The target is the DUF4288 domain-containing protein from Roseburia sp. 1XD42-69.

Target sequence: MKYYHAAPREIMVKIAGEGIIKKSWDGMVYLCKEAVDSCKFLIMRGMKEMSVIEIELDENEVAESYDHSEAFFKCKAYMHNGDIKLTGKERIWDYSFNV

Starting nanobody, numbered sequentially along the chain: QVQLQESGGGLVQAGGSLRLSCAASGGTLSNGIVAWFRQAPGKAREFAAGIDWSRGTEDYEDSVKGRFTISRDNAKNTMYLQMNSLKPEDTAVYYCAALMIPGRGLPNEPSRQFYWGKGTQVTVSS

Every structure and outcome here is a computed prediction, not a laboratory measurement.

## Candidate 1: S30D

Judged against the starting design, S30D improves predicted binding. Neither serine nor aspartate at this CDR1 position holds a steady contact with the target, so the benefit is probably indirect. The nanobody shifts: its Arg45 hydrogen-bonds to the backbone of target Gly17, its Phe114 reaches Val13, and its Ile101 meets Asp94. Binder Arg112 withdraws from target Asp94 and from the like-charged Arg9. S30D is carried forward as the running best.

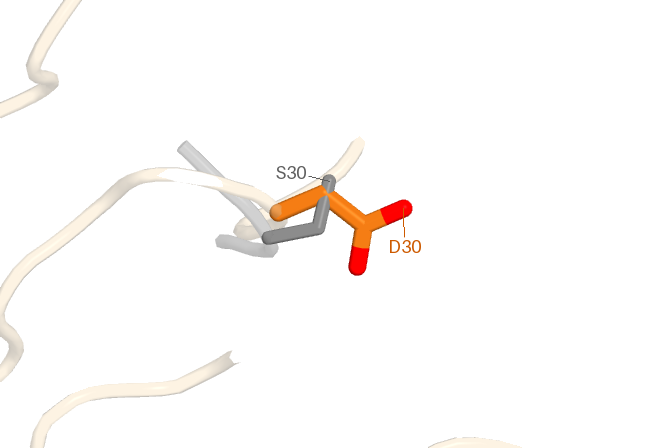
S30D, with the old side chain gray and the new one orange; target residues are blue in close-ups, but none is near enough to appear here. These views use one predicted model apiece and draw its polar contacts as dashes; the description keeps to bonds found in a majority of the models.

## Candidate 2: R112T

Let's talk about R112T, which is predicted to hurt binding. In the running best, this CDR3 arginine only grazes target Ile92. Threonine makes a hydrogen bond to the Ile92 backbone, so the visible contacts do not explain the loss. Arginine stays.

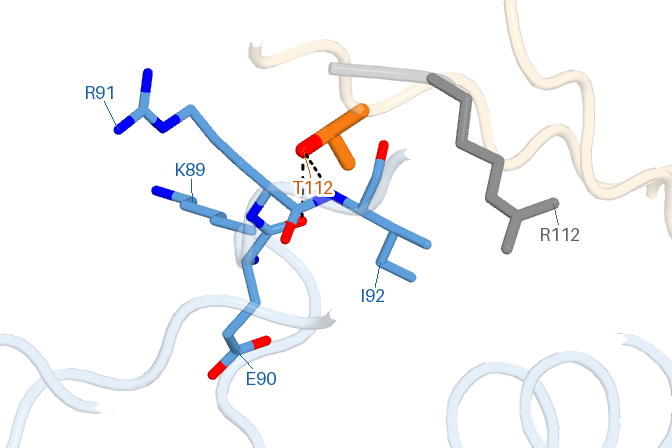
R112T beside target Lys89, Glu90, Arg91 and Ile92, with the old binder overlaid on the new pose.

## Candidate 3: E109P

The prediction is that E109P strengthens binding. In CDR3, Glu109 has a backbone hydrogen bond to target Trp93, while proline makes no lasting contact. Binder Arg112, however, settles back against target Asp94, near Arg9, as Ile101 leaves Asp94. Proline restricts the backbone and may favor a loop shape that seats the arginine. The running best now carries S30D+E109P.

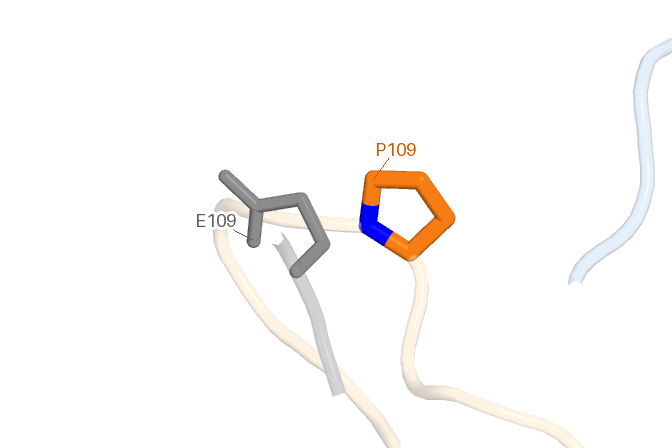
E109P, with the old binder overlaid on the new pose and no target residue close enough to draw.

## Candidate 4: R112P

Once R112P is introduced, the modelled interaction weakens sharply. Arg112 now lies against target Ile92 and Asp94, with a backbone-to-backbone hydrogen bond to the former and a salt bridge to the latter. Proline, with neither a charge nor a backbone NH, keeps none of this. The nanobody moves, and its framework Phe37 loses target Lys14. The swap is dropped.

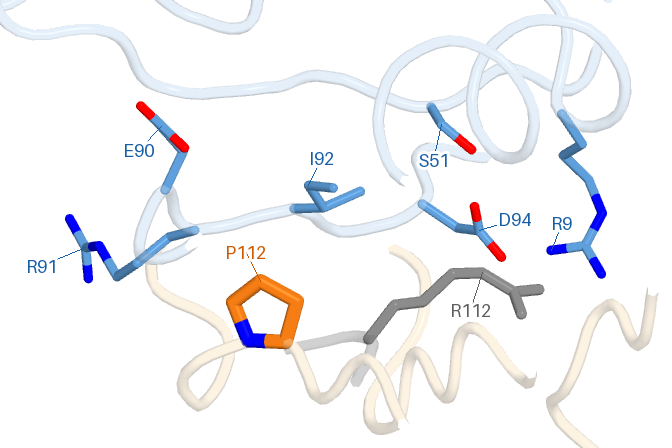
R112P among target Arg9, Ser51, Glu90, Arg91, Ile92 and Asp94.

## Candidate 5: R112N

Against the running best, R112N lowers predicted binding. Asparagine is polar but short and neutral, and it retains none of arginine's contacts with target Ile92 and Asp94. Binder Leu99 and Ile101 move onto those residues, and Arg104 forms a salt bridge with target Glu49, apparently without making up the loss. Arg112 is kept.

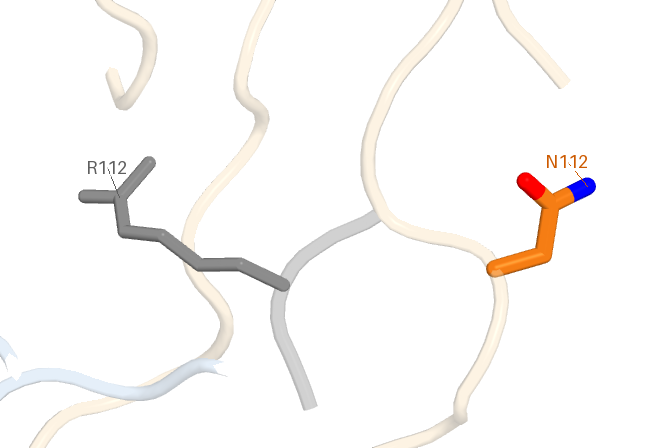
R112N, with the old binder overlaid on the new pose and no target residue within drawing range.

## Candidate 6: L99V

Consider L99V, which is expected to hurt binding badly. Leu99 in CDR3 rests on Met12 and Val13, a nonpolar patch on the target helix. With valine, no reliable bound arrangement emerges. Valine is hydrophobic too, but it is shorter and branches next to the backbone, so it may lack the reach. Leucine remains.

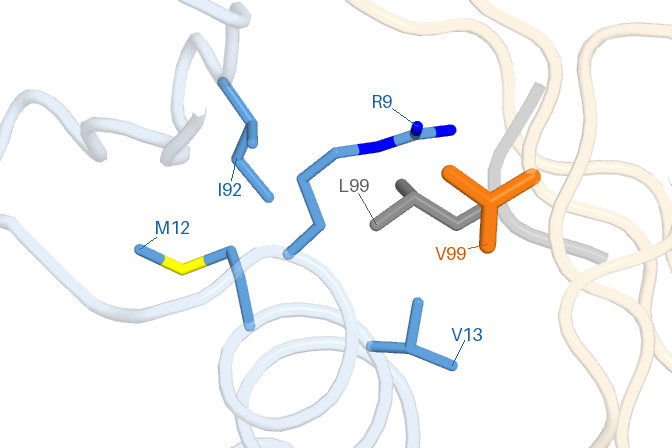
L99V near target Arg9, Met12, Val13 and Ile92.

## Candidate 7: R112H

The forecast is that R112H greatly weakens binding. Histidine hydrogen-bonds to the backbone of target Glu90 and Ile92 and lies against Arg91 and Ile92. It is shorter than arginine and mostly uncharged, however, and the salt bridge to target Asp94 disappears. The new contacts seem a poor trade, and the swap is set aside.

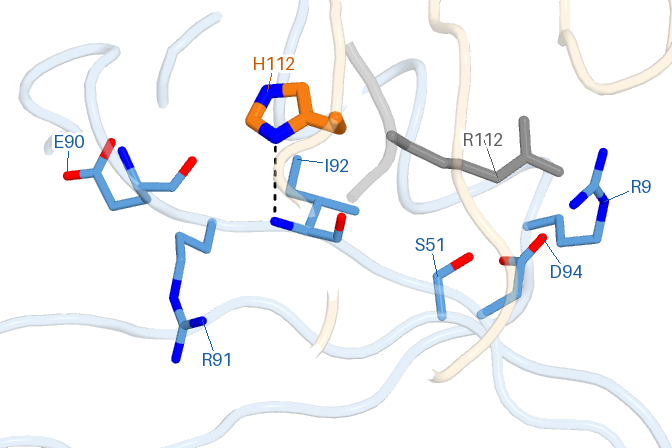
R112H with target Arg9, Ser51, Glu90, Arg91, Ile92 and Asp94.

## Candidate 8: P110L

With P110L in place, predicted binding stays about the same. Pro110 in CDR3 merely brushes target Trp93. Leucine leans on target Asp94 and forms a backbone-to-backbone hydrogen bond with it. Losing proline's rigidity may offset that gain, or the contact may simply be worth little. The running best keeps Pro110.

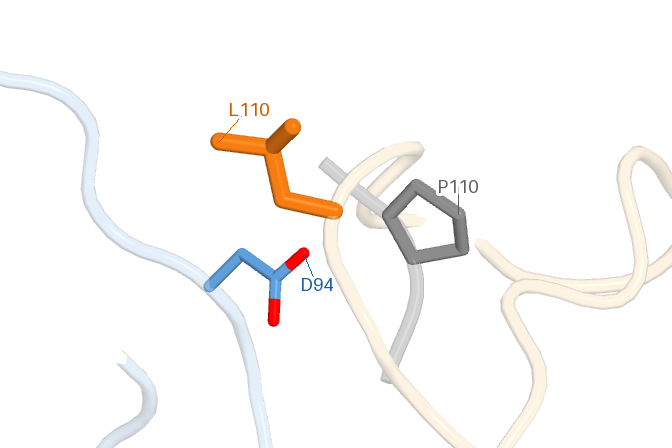
P110L next to target Asp94.

## Candidate 9: F114Y

Compared with the running best, F114Y greatly diminishes predicted binding. Phe114 in CDR3 covers Val13, Ala16 and Gly17 on the target helix, whereas tyrosine keeps only Ala16. Binder Leu99 also loses target Met12, and Phe37 trades Lys14 for Val13. The added hydroxyl probably fits poorly on this nonpolar surface and disturbs its neighbors. Tyrosine is not adopted.

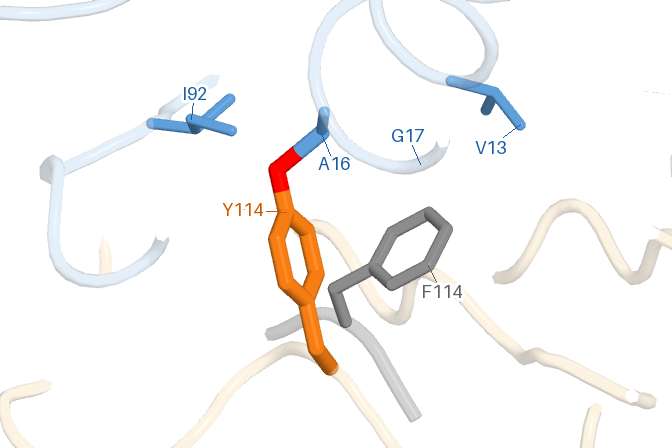
F114Y beside target Val13, Ala16, Gly17 and Ile92.

## Candidate 10: G32A

Now take G32A, which is predicted to hurt binding severely. Neither residue at this CDR1 position touches the target consistently. Even so, binder Arg112 no longer rests on target Asp94, and Ile101 moves against Arg9 and Asp94. Glycine may allow a backbone shape or a tight fit that a methyl group upsets, though the contacts cannot establish this. Gly32 stays.

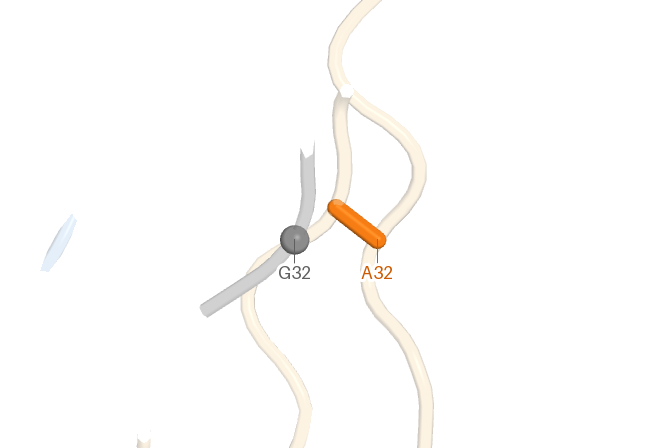
G32A, with no target residue near enough to be shown.

## Candidate 11: F114K

The expectation is that F114K weakens binding by a wide margin. Lysine abandons target Val13, Ala16 and Gly17 and instead hydrogen-bonds to the backbone of Gly88. The nanobody shifts, with its Leu99 losing target Met12 and its Phe37 losing Lys14. Like tyrosine's hydroxyl, a charged tip seems ill suited to this nonpolar patch. The swap is discarded.

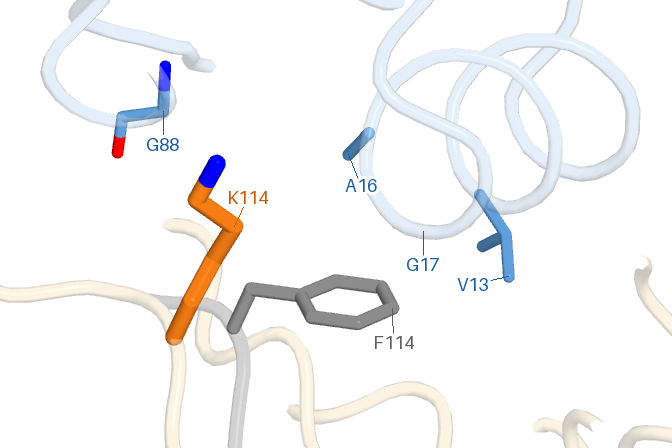
F114K with target Val13, Ala16, Gly17 and Gly88.

## Candidate 12: R112K

Once R112K is made, the predicted interaction weakens. Lysine preserves the positive charge, yet it holds neither target Ile92 nor Asp94, and the nanobody repositions. Charge alone thus appears insufficient. Arginine's longer reach and flat guanidinium group, which can donate several hydrogen bonds, probably matter too. The running best is unchanged.

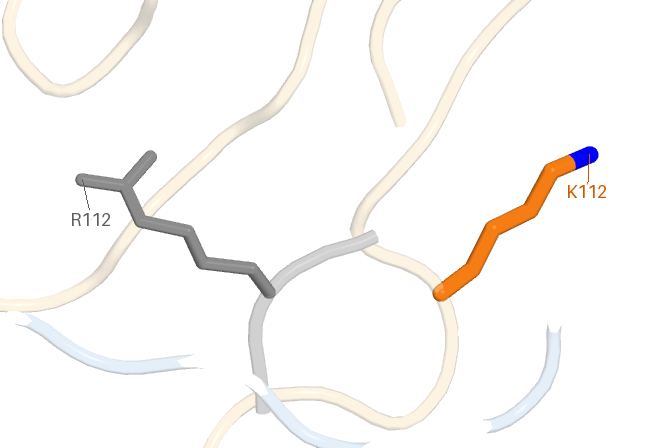
R112K, with the old binder overlaid on the new pose and no target residue close enough to appear.

## Candidate 13: R112V

Judged against the running best, R112V gives far weaker modelled binding. Valine keeps the backbone hydrogen bond with target Ile92 and nestles against Ile92, Trp93 and Asp94, but it cannot form the salt bridge. Backbone pairing and nonpolar contact apparently do not replace arginine's grip on Asp94. Valine is not kept.

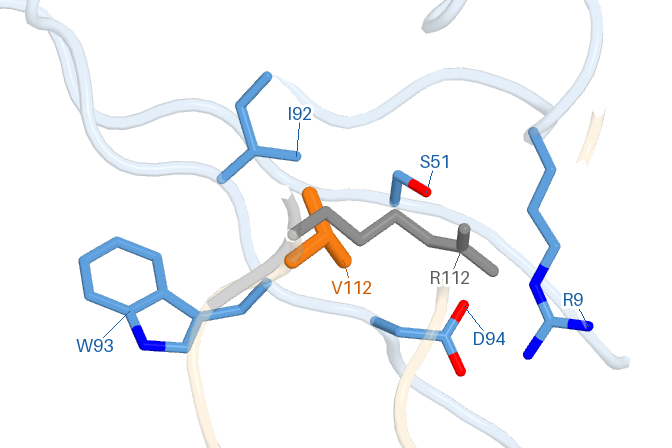
R112V among target Arg9, Ser51, Ile92, Trp93 and Asp94.

## Candidate 14: R112I

Let's look at R112I, which is predicted to hurt binding greatly. Where arginine engages target Ile92 and Asp94, isoleucine yields no dependable complex to inspect. Like valine, it is branched and nonpolar, and it plausibly offers little to the aspartate's charge. Arg112 remains.

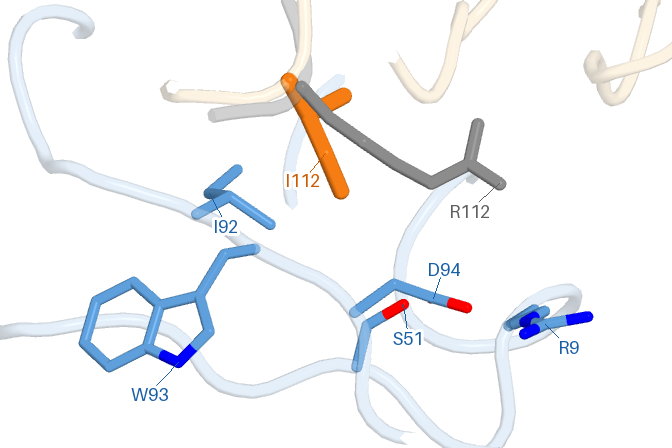
R112I near target Arg9, Ser51, Ile92, Trp93 and Asp94.

## Candidate 15: L99R

The prediction is that L99R leaves binding roughly unchanged. Arginine gives up leucine's contact with target Met12, but keeps Val13, adds Ile92 and forms a salt bridge with Asp94. As the nanobody shifts, its Arg112 loses the backbone bond to Ile92 and no longer lies against Asp94, so gains and losses may cancel. Together with L99V, this suggests that position 99 needs reach. Leu99 is retained.

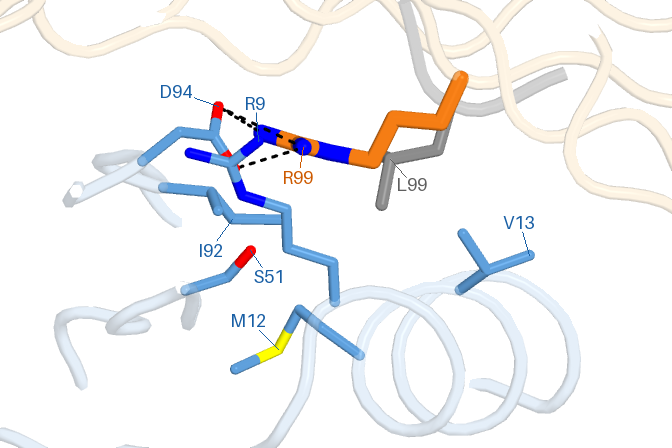
L99R with target Arg9, Met12, Val13, Ser51, Ile92 and Asp94.

## Candidate 16: I33D

When I33D is introduced, the computed interaction weakens steeply. Ile33 in CDR1 sits against target Arg9 and Val13. Aspartate keeps only Val13 and forms no salt bridge with Arg9, despite their opposite charges. Placing a carboxylate against a nonpolar side chain, near the acidic target Glu10, is probably costly. Isoleucine stays.

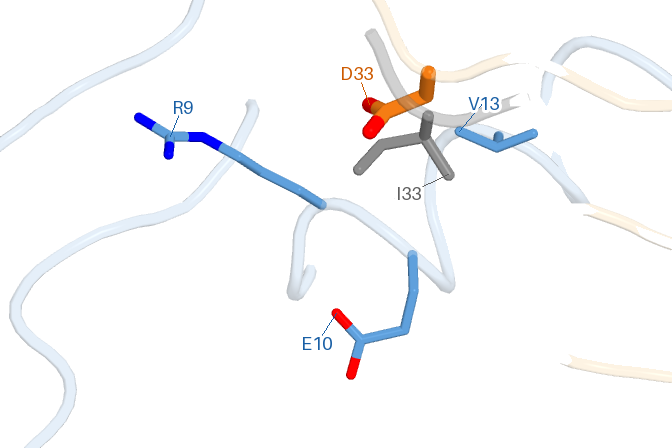
I33D beside target Arg9, Glu10 and Val13.

## Candidate 17: F114M

Relative to the running best, F114M improves predicted binding. Methionine keeps phenylalanine's contacts with target Val13 and Ala16 and lets go of Gly17, so the gain does not come from touching more residues. Unlike tyrosine and lysine, it has no strongly polar tip, and its flexible chain may fit the helix more comfortably than a rigid ring. The swap is carried forward.

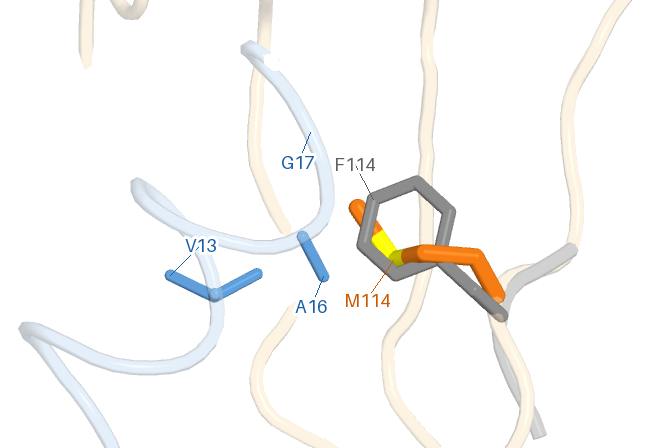
F114M against target Val13, Ala16 and Gly17.

## What the target wants from a binder

The best design overall is S30D+E109P+F114M. It is predicted to bind far better than the starting nanobody, and its interface is modelled with confidence.

Final sequence: QVQLQESGGGLVQAGGSLRLSCAASGGTLDNGIVAWFRQAPGKAREFAAGIDWSRGTEDYEDSVKGRFTISRDNAKNTMYLQMNSLKPEDTAVYYCAALMIPGRGLPNPPSRQMYWGKGTQVTVSS

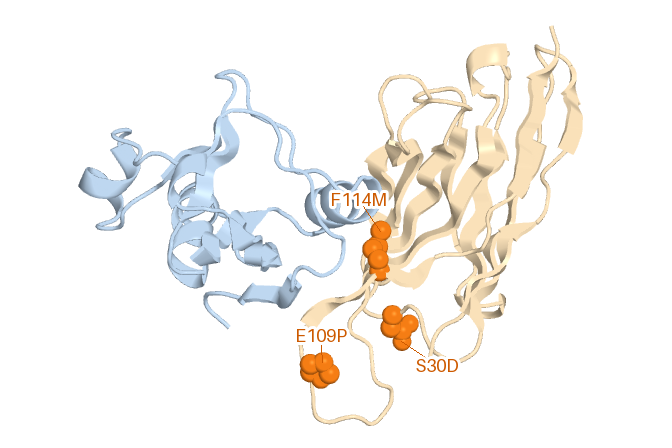
The final complex, with the target pale blue, the binder pale orange and the side chains that differ from the start as orange spheres.

On the target helix, the predictions favor nonpolar cover: binder Ile33 on Arg9 and Val13, Leu99 on Met12 and Val13, and Met114 on Val13 and Ala16. Position 99 appears to need length, since arginine is tolerated and valine is not.

On the target strand, they favor arginine at binder position 112, pairing with the Ile92 backbone and forming a salt bridge with Asp94. Despite the nearby target Arg9, every replacement tried fares worse, even lysine.

The remaining contacts come from positions that are never swapped, so their preferences are untested. Framework Phe37, Arg45, Phe47 and Trp116 meet the target helix between Val13 and Glu18, while CDR2 Arg55 and Asp59 form salt bridges with target Glu49 and Lys14, respectively.

Away from direct contact, the predictions favor Asp30, Gly32 and Pro109 in the binder, perhaps for how they shape the loops. They argue against aspartate at 33, a short branched residue at 99, a polar or charged tip at 114, and giving up the arginine at 112.